User: The target is large ribosomal subunit protein uL22 from Clavibacter sepedonicus: MVESIARVRHIRVTPQKARRVVDMIRGKQAEEALAILKFAPQGASEPIYKLVASAMANARVKADASNSFLAEQDLYIAKAFVDEGTTLKRFQPRAQGRAFRINKRTSHITVVLATPDEADVATTAKKASK

The starting nanobody, numbered sequentially along its chain, is: EVQLAESGGGLVEPGGSLRLSCAASGRDFDIKSMGWGRQAPGKQRELVATISLGGRTSYVDSVKGRFTISRDNAKNTVYLQMNSLKPEDTAVYYCNAFYLNADGPFARSWGQGTQVTVSS

Co-folded model of the target and the binder:
Amino acid sequence: MVESIARVRHIRVTPQKARRVVDMIRGKQAEEALAILKFAPQGASEPIYKLVASAMANARVKADASNSFLAEQDLYIAKAFVDEGTTLKRFQPRAQGRAFRINKRTSHITVVLATPDEADVATTAKKASK
Amino acid sequence: EVQLAESGGGLVEPGGSLRLSCAASGRDFDIKSMGWGRQAPGKQRELVATISLGGRTSYVDSVKGRFTISRDNAKNTVYLQMNSLKPEDTAVYYCNAFYLNADGPFARSWGQGTQVTVSS
Repeated sequence: MVESIARVRHIRVTPQKARRVVDMIRGKQAEEALAILKFAPQGASEPIYKLVASAMANARVKADASNSFLAEQDLYIAKAFVDEGTTLKRFQPRAQGRAFRINKRTSHITVVLATPDEADVATTAKKASK
Repeated sequence: EVQLAESGGGLVEPGGSLRLSCAASGRDFDIKSMGWGRQAPGKQRELVATISLGGRTSYVDSVKGRFTISRDNAKNTVYLQMNSLKPEDTAVYYCNAFYLNADGPFARSWGQGTQVTVSS
């Protein structure tokens, strides 16, 4: 089994917007997730696309280090989640002579890719009976 | 749970060709990709070729231009056309499937293997 992680911090997308995109890909084959993200119109799609691609590259590096060949088609998104990042505080001048604060939330995004366990080998064999 | 049935192995002279096939069967699964690996005597199993549900293929460098993977989605069958065979290709060839069970999780199954021998 190969498992790899990629994380990006301080993305200038709100956690709610980022979670909507992450929810579309959680549990998908990694190749399918990239296809979904490539054509998705949401602004968070591009950084999450790059994150998944980075995790796939990390998996390849790990497989090479252990002298294992990895087919990228066999990776799936085992975990994907968004943490709230720092809030960026801005002032925007107004014609009334008062400034008001604009709070811009950021996000931290984590993706974990894995291959399934090979203990599930079968020609007609099954796991222990239910 | 996926069952894999391989065929097509045998003895062939250098420069010859073989066609391997592998049929996947069983209930309540969704095959995402299929492929072939091989294990030569005294060596670790290596992946040779893979094909996704959408038809995207990948090959290990040592077989590019000589081997072609293809599939028939209606039969859940994958084929490996092996041309210009070399003694270095001698190995047990294993079919595999990467799939999602109806209740999860993702799983991978390997077949029993079929011997390919290229005799110089």

Reply: All structures and binding effects here are computed, not measured.

User: Up, down or flat: predicted binding after A107N/R108K?

Reply: Down. In the starting design's CDR3, Ala107 grazes target Pro116, and Arg108 forms salt bridges with target Asp74 and Glu118. The variant has no reliable pose, so neither change can be singled out.

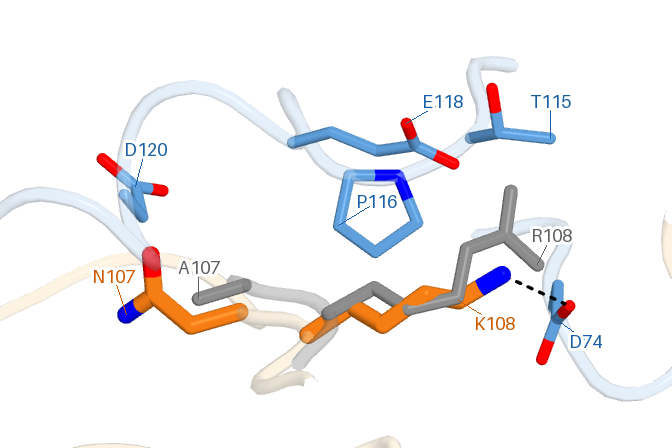
A107N and R108K near target Asp74, Pro116 and Glu118, with old side chains gray, new ones orange and target residues blue. Throughout, dashed lines are the polar contacts of just the one model drawn; the text goes by what most predictions agree on, which may be fewer bonds.

User: Quick check on N96H/A107N: gain, loss or wash?

Reply: A predicted wash, so the starting design stays the incumbent. In CDR3, His96 brushes target Asp74 where Asn96 has no steady contact, and Asn107 grazes target Pro116 just as alanine does.

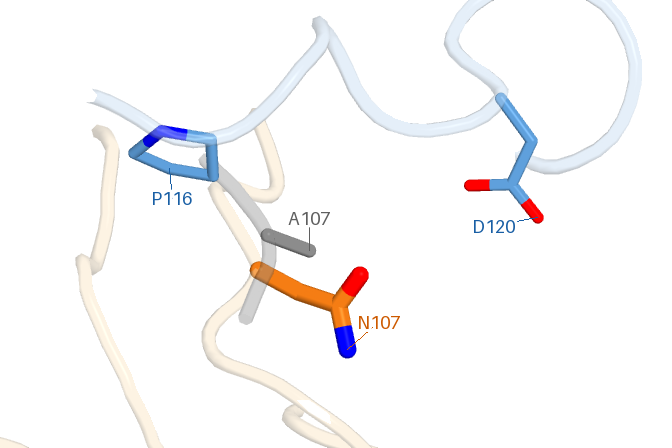
A107N with target Pro116 and Asp120.

User: Does F29S/D30S/K32G impair binding?

Reply: Yes, in the prediction. Of these CDR1 residues, only Lys32 steadily touches the target, lying against its Gln29. No dependable pose emerges. Glycine removes that side chain and may loosen the loop, though the serines could also matter.

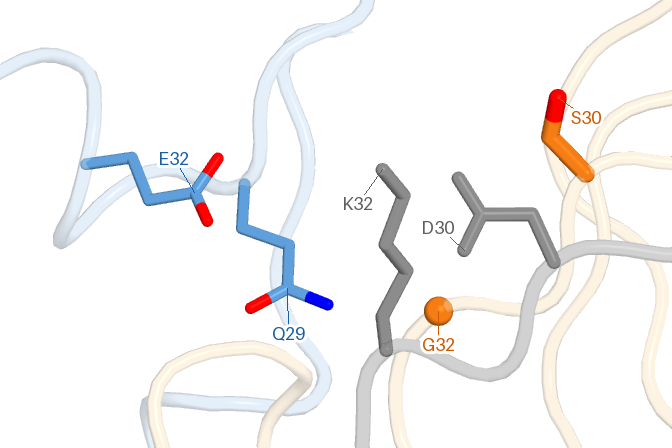
K32G and D30S with target Gln29 and Glu32.

User: Does K32R/N96H/F106W bind less or more avidly than the incumbent?

Reply: More avidly, as modelled, and it becomes the incumbent. Binder residue 32 goes from resting on target Gln29 to a salt bridge with target Glu32. His96 lightly touches target Phe69, Ala71 and Asp74. In CDR3, Trp106 keeps phenylalanine's packing on target Lys28 and Tyr76, adds Gln29, and hydrogen-bonds to the Gly27 backbone, which a phenyl ring cannot do. Binder Arg108 also packs against target Glu118, while Ser33 loses its hydrogen bond to target Asp74. The three changes share the credit.

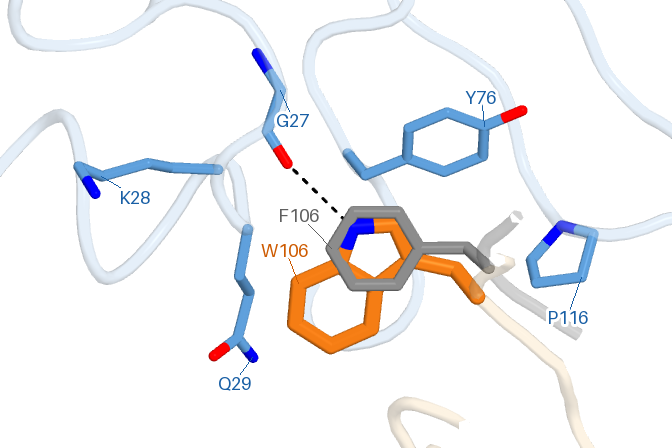
F106W with target Gly27, Lys28, Gln29 and Tyr76.

User: R56N/R108K: good idea or bad idea for binding?

Reply: Good idea: predicted affinity rises, and both carry forward. In CDR2, Asn56 trades arginine's salt bridge with target Glu31 for a hydrogen bond. Lys108 gives up target Asp74 but keeps the Glu118 salt bridge, hydrogen-bonds to Thr115 and lies against Pro116. R108K also features in the first step's loss, so its effect seems to depend on its surroundings.

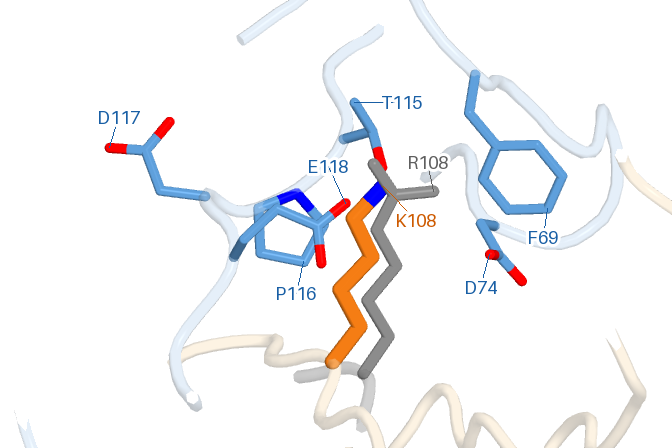
R108K with target Asp74, Thr115, Pro116 and Glu118.

User: Relative to the incumbent, is R32N/S33H tighter or looser?

Reply: Much looser, by prediction. In the incumbent, these CDR1 neighbours both engage target Gln29, Arg32 by packing and Ser33 by a hydrogen bond. The variant cannot be placed with confidence, perhaps because both contacts are disturbed together.

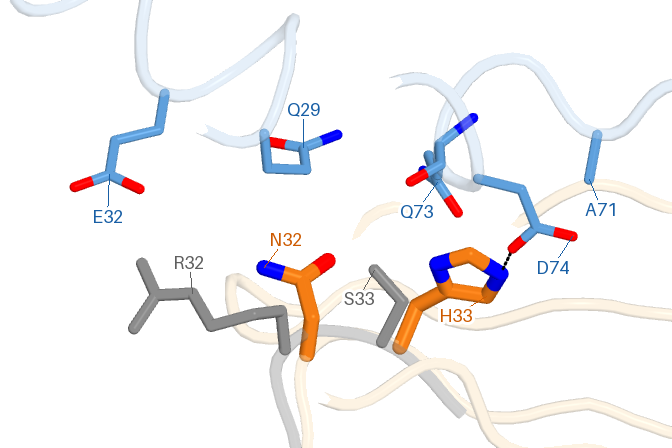
R32N and S33H with target Gln29, Glu32, Gln73 and Asp74.

User: Up, down or flat after S33E/F98L?

Reply: Sharply down in the model, with no trustworthy pose. Phe98, in CDR3, nestles among target Gln29, Gln73, Asp74, Tyr76 and Pro116, and leucine may cover that patch poorly. Glu33 also replaces serine's hydroxyl with a negative charge near acidic target residues.

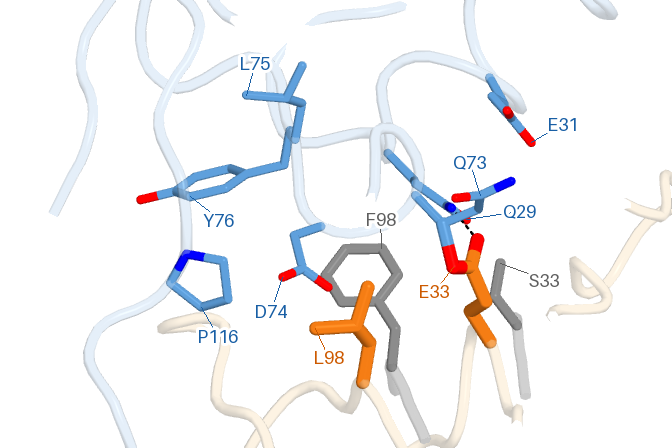
S33E and F98L with target Gln29, Glu31, Asp74, Tyr76 and Pro116.

User: And I51V/F98L: gain, loss or wash?

Reply: A large predicted loss, again without a settled pose. Ile51, in CDR2, only skims target Gln73, and valine is a mild substitution. That points toward the missing Phe98 ring, without isolating it.

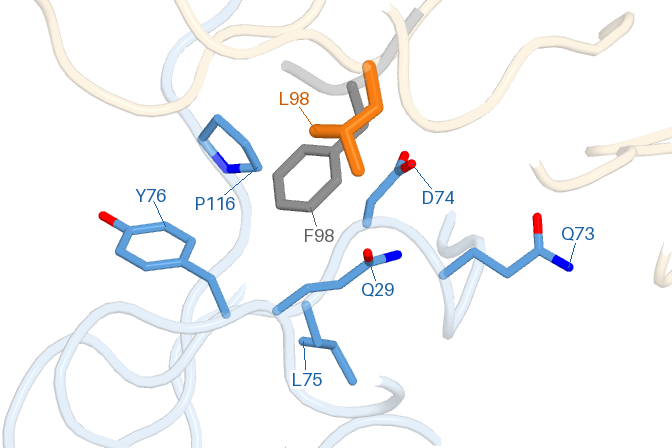
F98L with target Gln29, Gln73, Asp74, Tyr76 and Pro116.

User: Does S33H/T50Q/F98L impair binding?

Reply: Yes, predicted binding falls steeply and the pose is uncertain. Thr50, in CDR2, only brushes target Ala71 and Gln73. The other changes remove Ser33's hydroxyl and Phe98's ring, both touching target Gln29, so they are likelier causes.

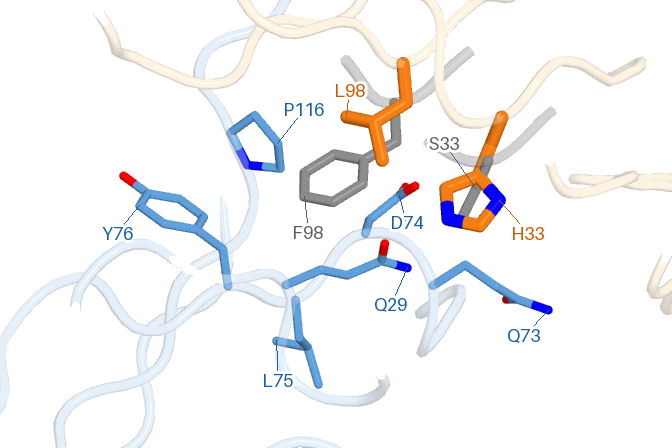
S33H and F98L with target Gln29, Gln73, Asp74 and Tyr76.

User: Would R32L/S52G/S58R bind less or more avidly?

Reply: Far less avidly, the model suggests, with no reliable placement. The CDR2 serines make glancing contacts, Ser52 with target Glu31 and Ser58 with Gln73. Leucine lacks Arg32's reach and polarity beside target Gln29, though a flexible Gly52 or bulky Arg58 could also contribute.

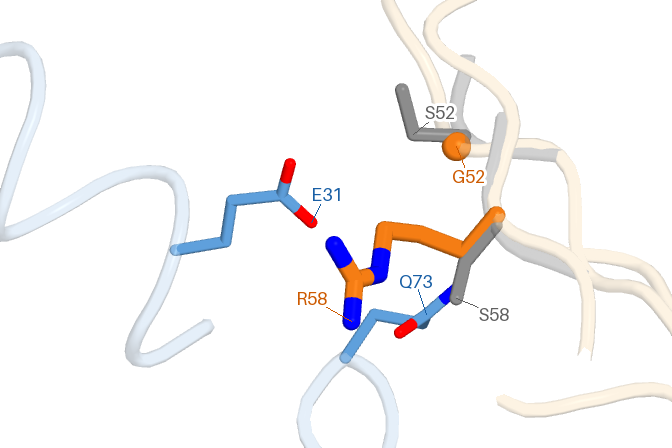
S52G and S58R with target Glu31 and Gln73, the variant overlaid on the incumbent's pose.

User: Is K108T/S109F a good or bad idea?

Reply: A bad one, as predicted binding drops. Thr108 still packs against target Pro116 and gains a backbone-to-backbone hydrogen bond with Ala119, but loses lysine's Glu118 salt bridge and Thr115 hydrogen bond. Next door in CDR3, Phe109 grazes target Ala119 just as serine does. Binder Trp106 picks up target Pro116, but the gains apparently fail to replace the long, charged side chain.

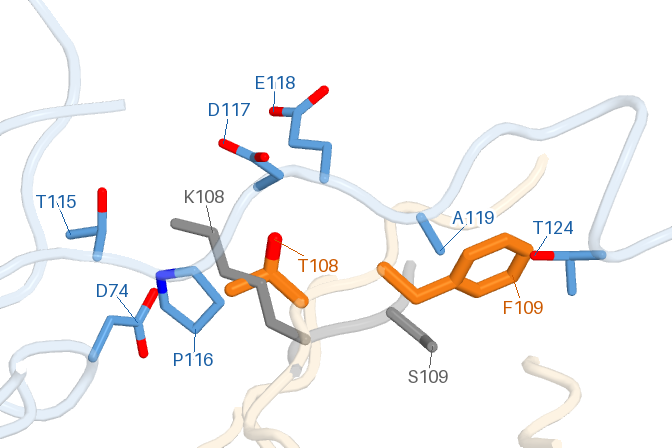
K108T and S109F with target Thr115, Pro116, Glu118 and Ala119.

User: Is R32Y/F98N tighter or looser than the incumbent?

Reply: Predicted to be far looser, with no convincing pose. Both original residues lean on target Gln29. Tyrosine drops Arg32's charge, and small, polar asparagine probably cannot reproduce Phe98's packing against target Tyr76 and Pro116.

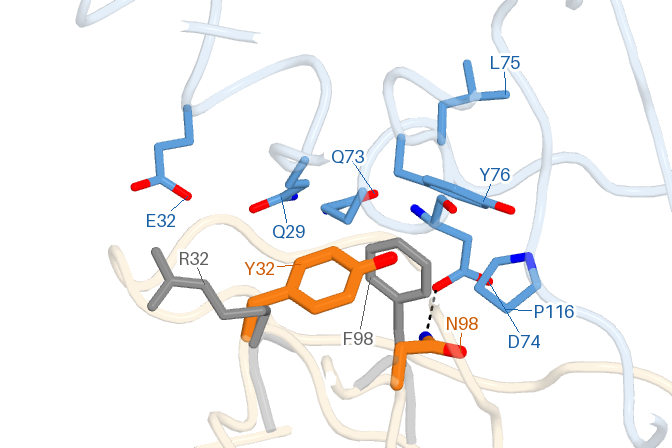
R32Y and F98N with target Gln29, Glu32, Tyr76 and Pro116.

User: R32H/W106L: up, down or flat?

Reply: Far down, as computed, and the binder has no dependable placement. Histidine is shorter than Arg32 and mostly neutral. Leucine cannot make Trp106's hydrogen bond to the target Gly27 backbone, and offers less surface to Lys28, Gln29 and Tyr76. Either could be responsible.

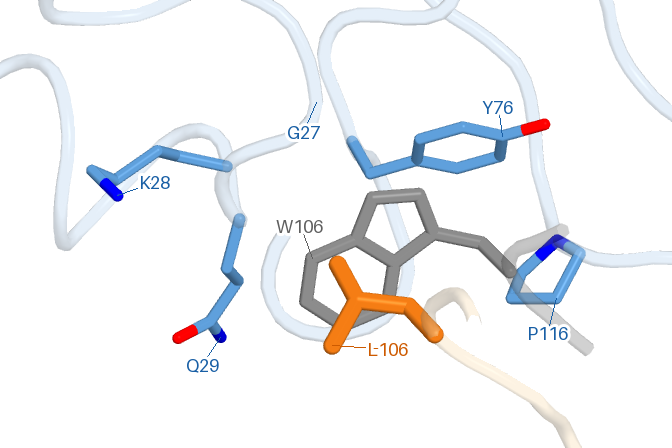
W106L with target Gly27, Lys28, Gln29 and Tyr76.

User: Quick check on S33Y/P105A: gain, loss or wash?

Reply: A large predicted gain, giving a new incumbent. Where Ser33 hydrogen-bonds to target Gln29, Tyr33 packs against Gln73 and hydrogen-bonds to Asp74, a natural job for a ring tipped with a hydroxyl. CDR3 position 105 has no steady contact either way, though removing proline may let the loop adjust.

The pose shifts, and framework Gln44 gains a hydrogen bond to the target Ser68 backbone. Binder Leu47, Asn56 and Phe98 let go of target Phe69, Glu31 and Gln73, respectively. Tyr33 is the more visible explanation, but it is not tested alone.

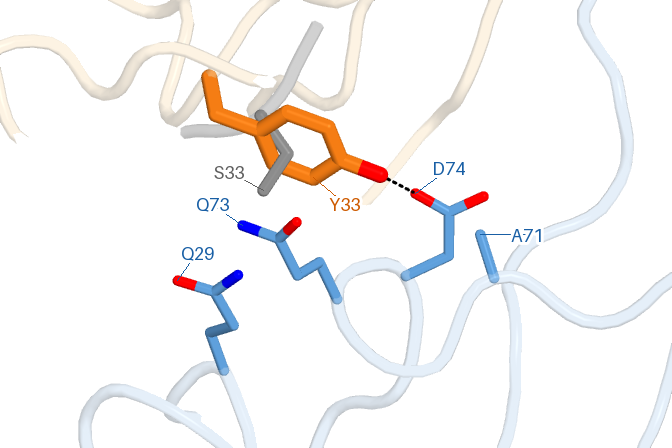
S33Y with target Gln29, Ala71, Gln73 and Asp74.

User: Does D30S/L53S impair binding?

Reply: No, it improves predicted binding, and both changes are kept. Neither position 30 in CDR1 nor 53 in CDR2 steadily touches the target, before or after, so the contacts do not explain the gain.

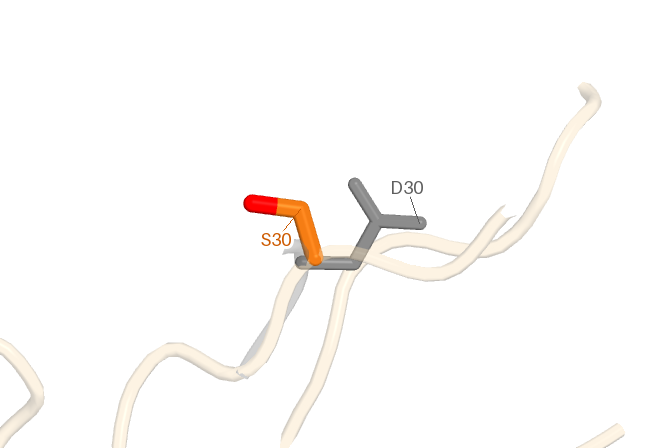
D30S, with no target residue close enough to be drawn.

User: Which design comes out best overall?

Reply: The one carrying D30S/K32R/S33Y/L53S/R56N/N96H/P105A/F106W/R108K. It has a confidently modelled interface and is predicted to bind far better than the start.

Its sequence is: EVQLAESGGGLVEPGGSLRLSCAASGRDFSIRYMGWGRQAPGKQRELVATISSGGNTSYVDSVKGRFTISRDNAKNTVYLQMNSLKPEDTAVYYCHAFYLNADGAWAKSWGQGTQVTVSS

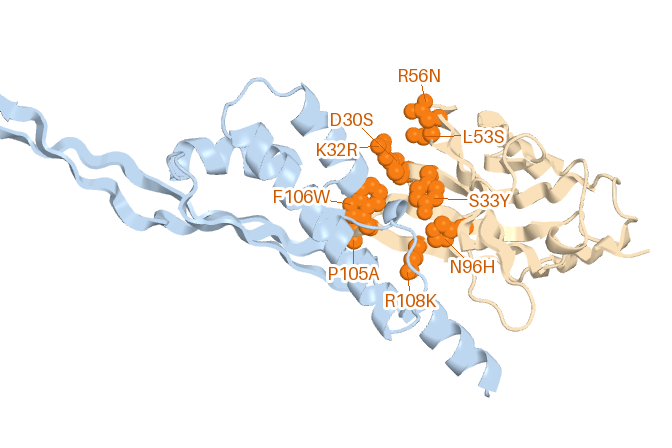
The final complex, with the target pale blue, the binder pale orange and side chains that differ from the start as orange spheres.

User: What does this target want from a binder?

Reply: The predictions favor aromatic side chains at three binder positions. Phe98 lies against target Gln29, Asp74 and Pro116. Trp106 covers target Gln29 and Tyr76 and hydrogen-bonds to the Gly27 backbone. Tyr33 rests on target Gln73 and hydrogen-bonds to Asp74.

Around them, the predictions favor long, basic side chains: Arg32 against target Gln29 and Glu32, and Lys108 against Pro116 and Glu118, both without salt bridges in the final pose. Binder His96 and Thr50 add hydrogen bonds to target Asp74 and Gln73, respectively. The framework helps too, with Gln44 bonding to the backbone of target Asn67 and Ser68, and Arg45 and Trp110 packing against target Phe69.

The predictions disfavor smaller, non-aromatic residues at binder positions 98 and 106, uncharged ones at 32, histidine or glutamate at 33, and threonine at 108. Every step combines changes, so these preferences are inferred. The warnings that recur most are against giving up Phe98 or the basic side chain at 32.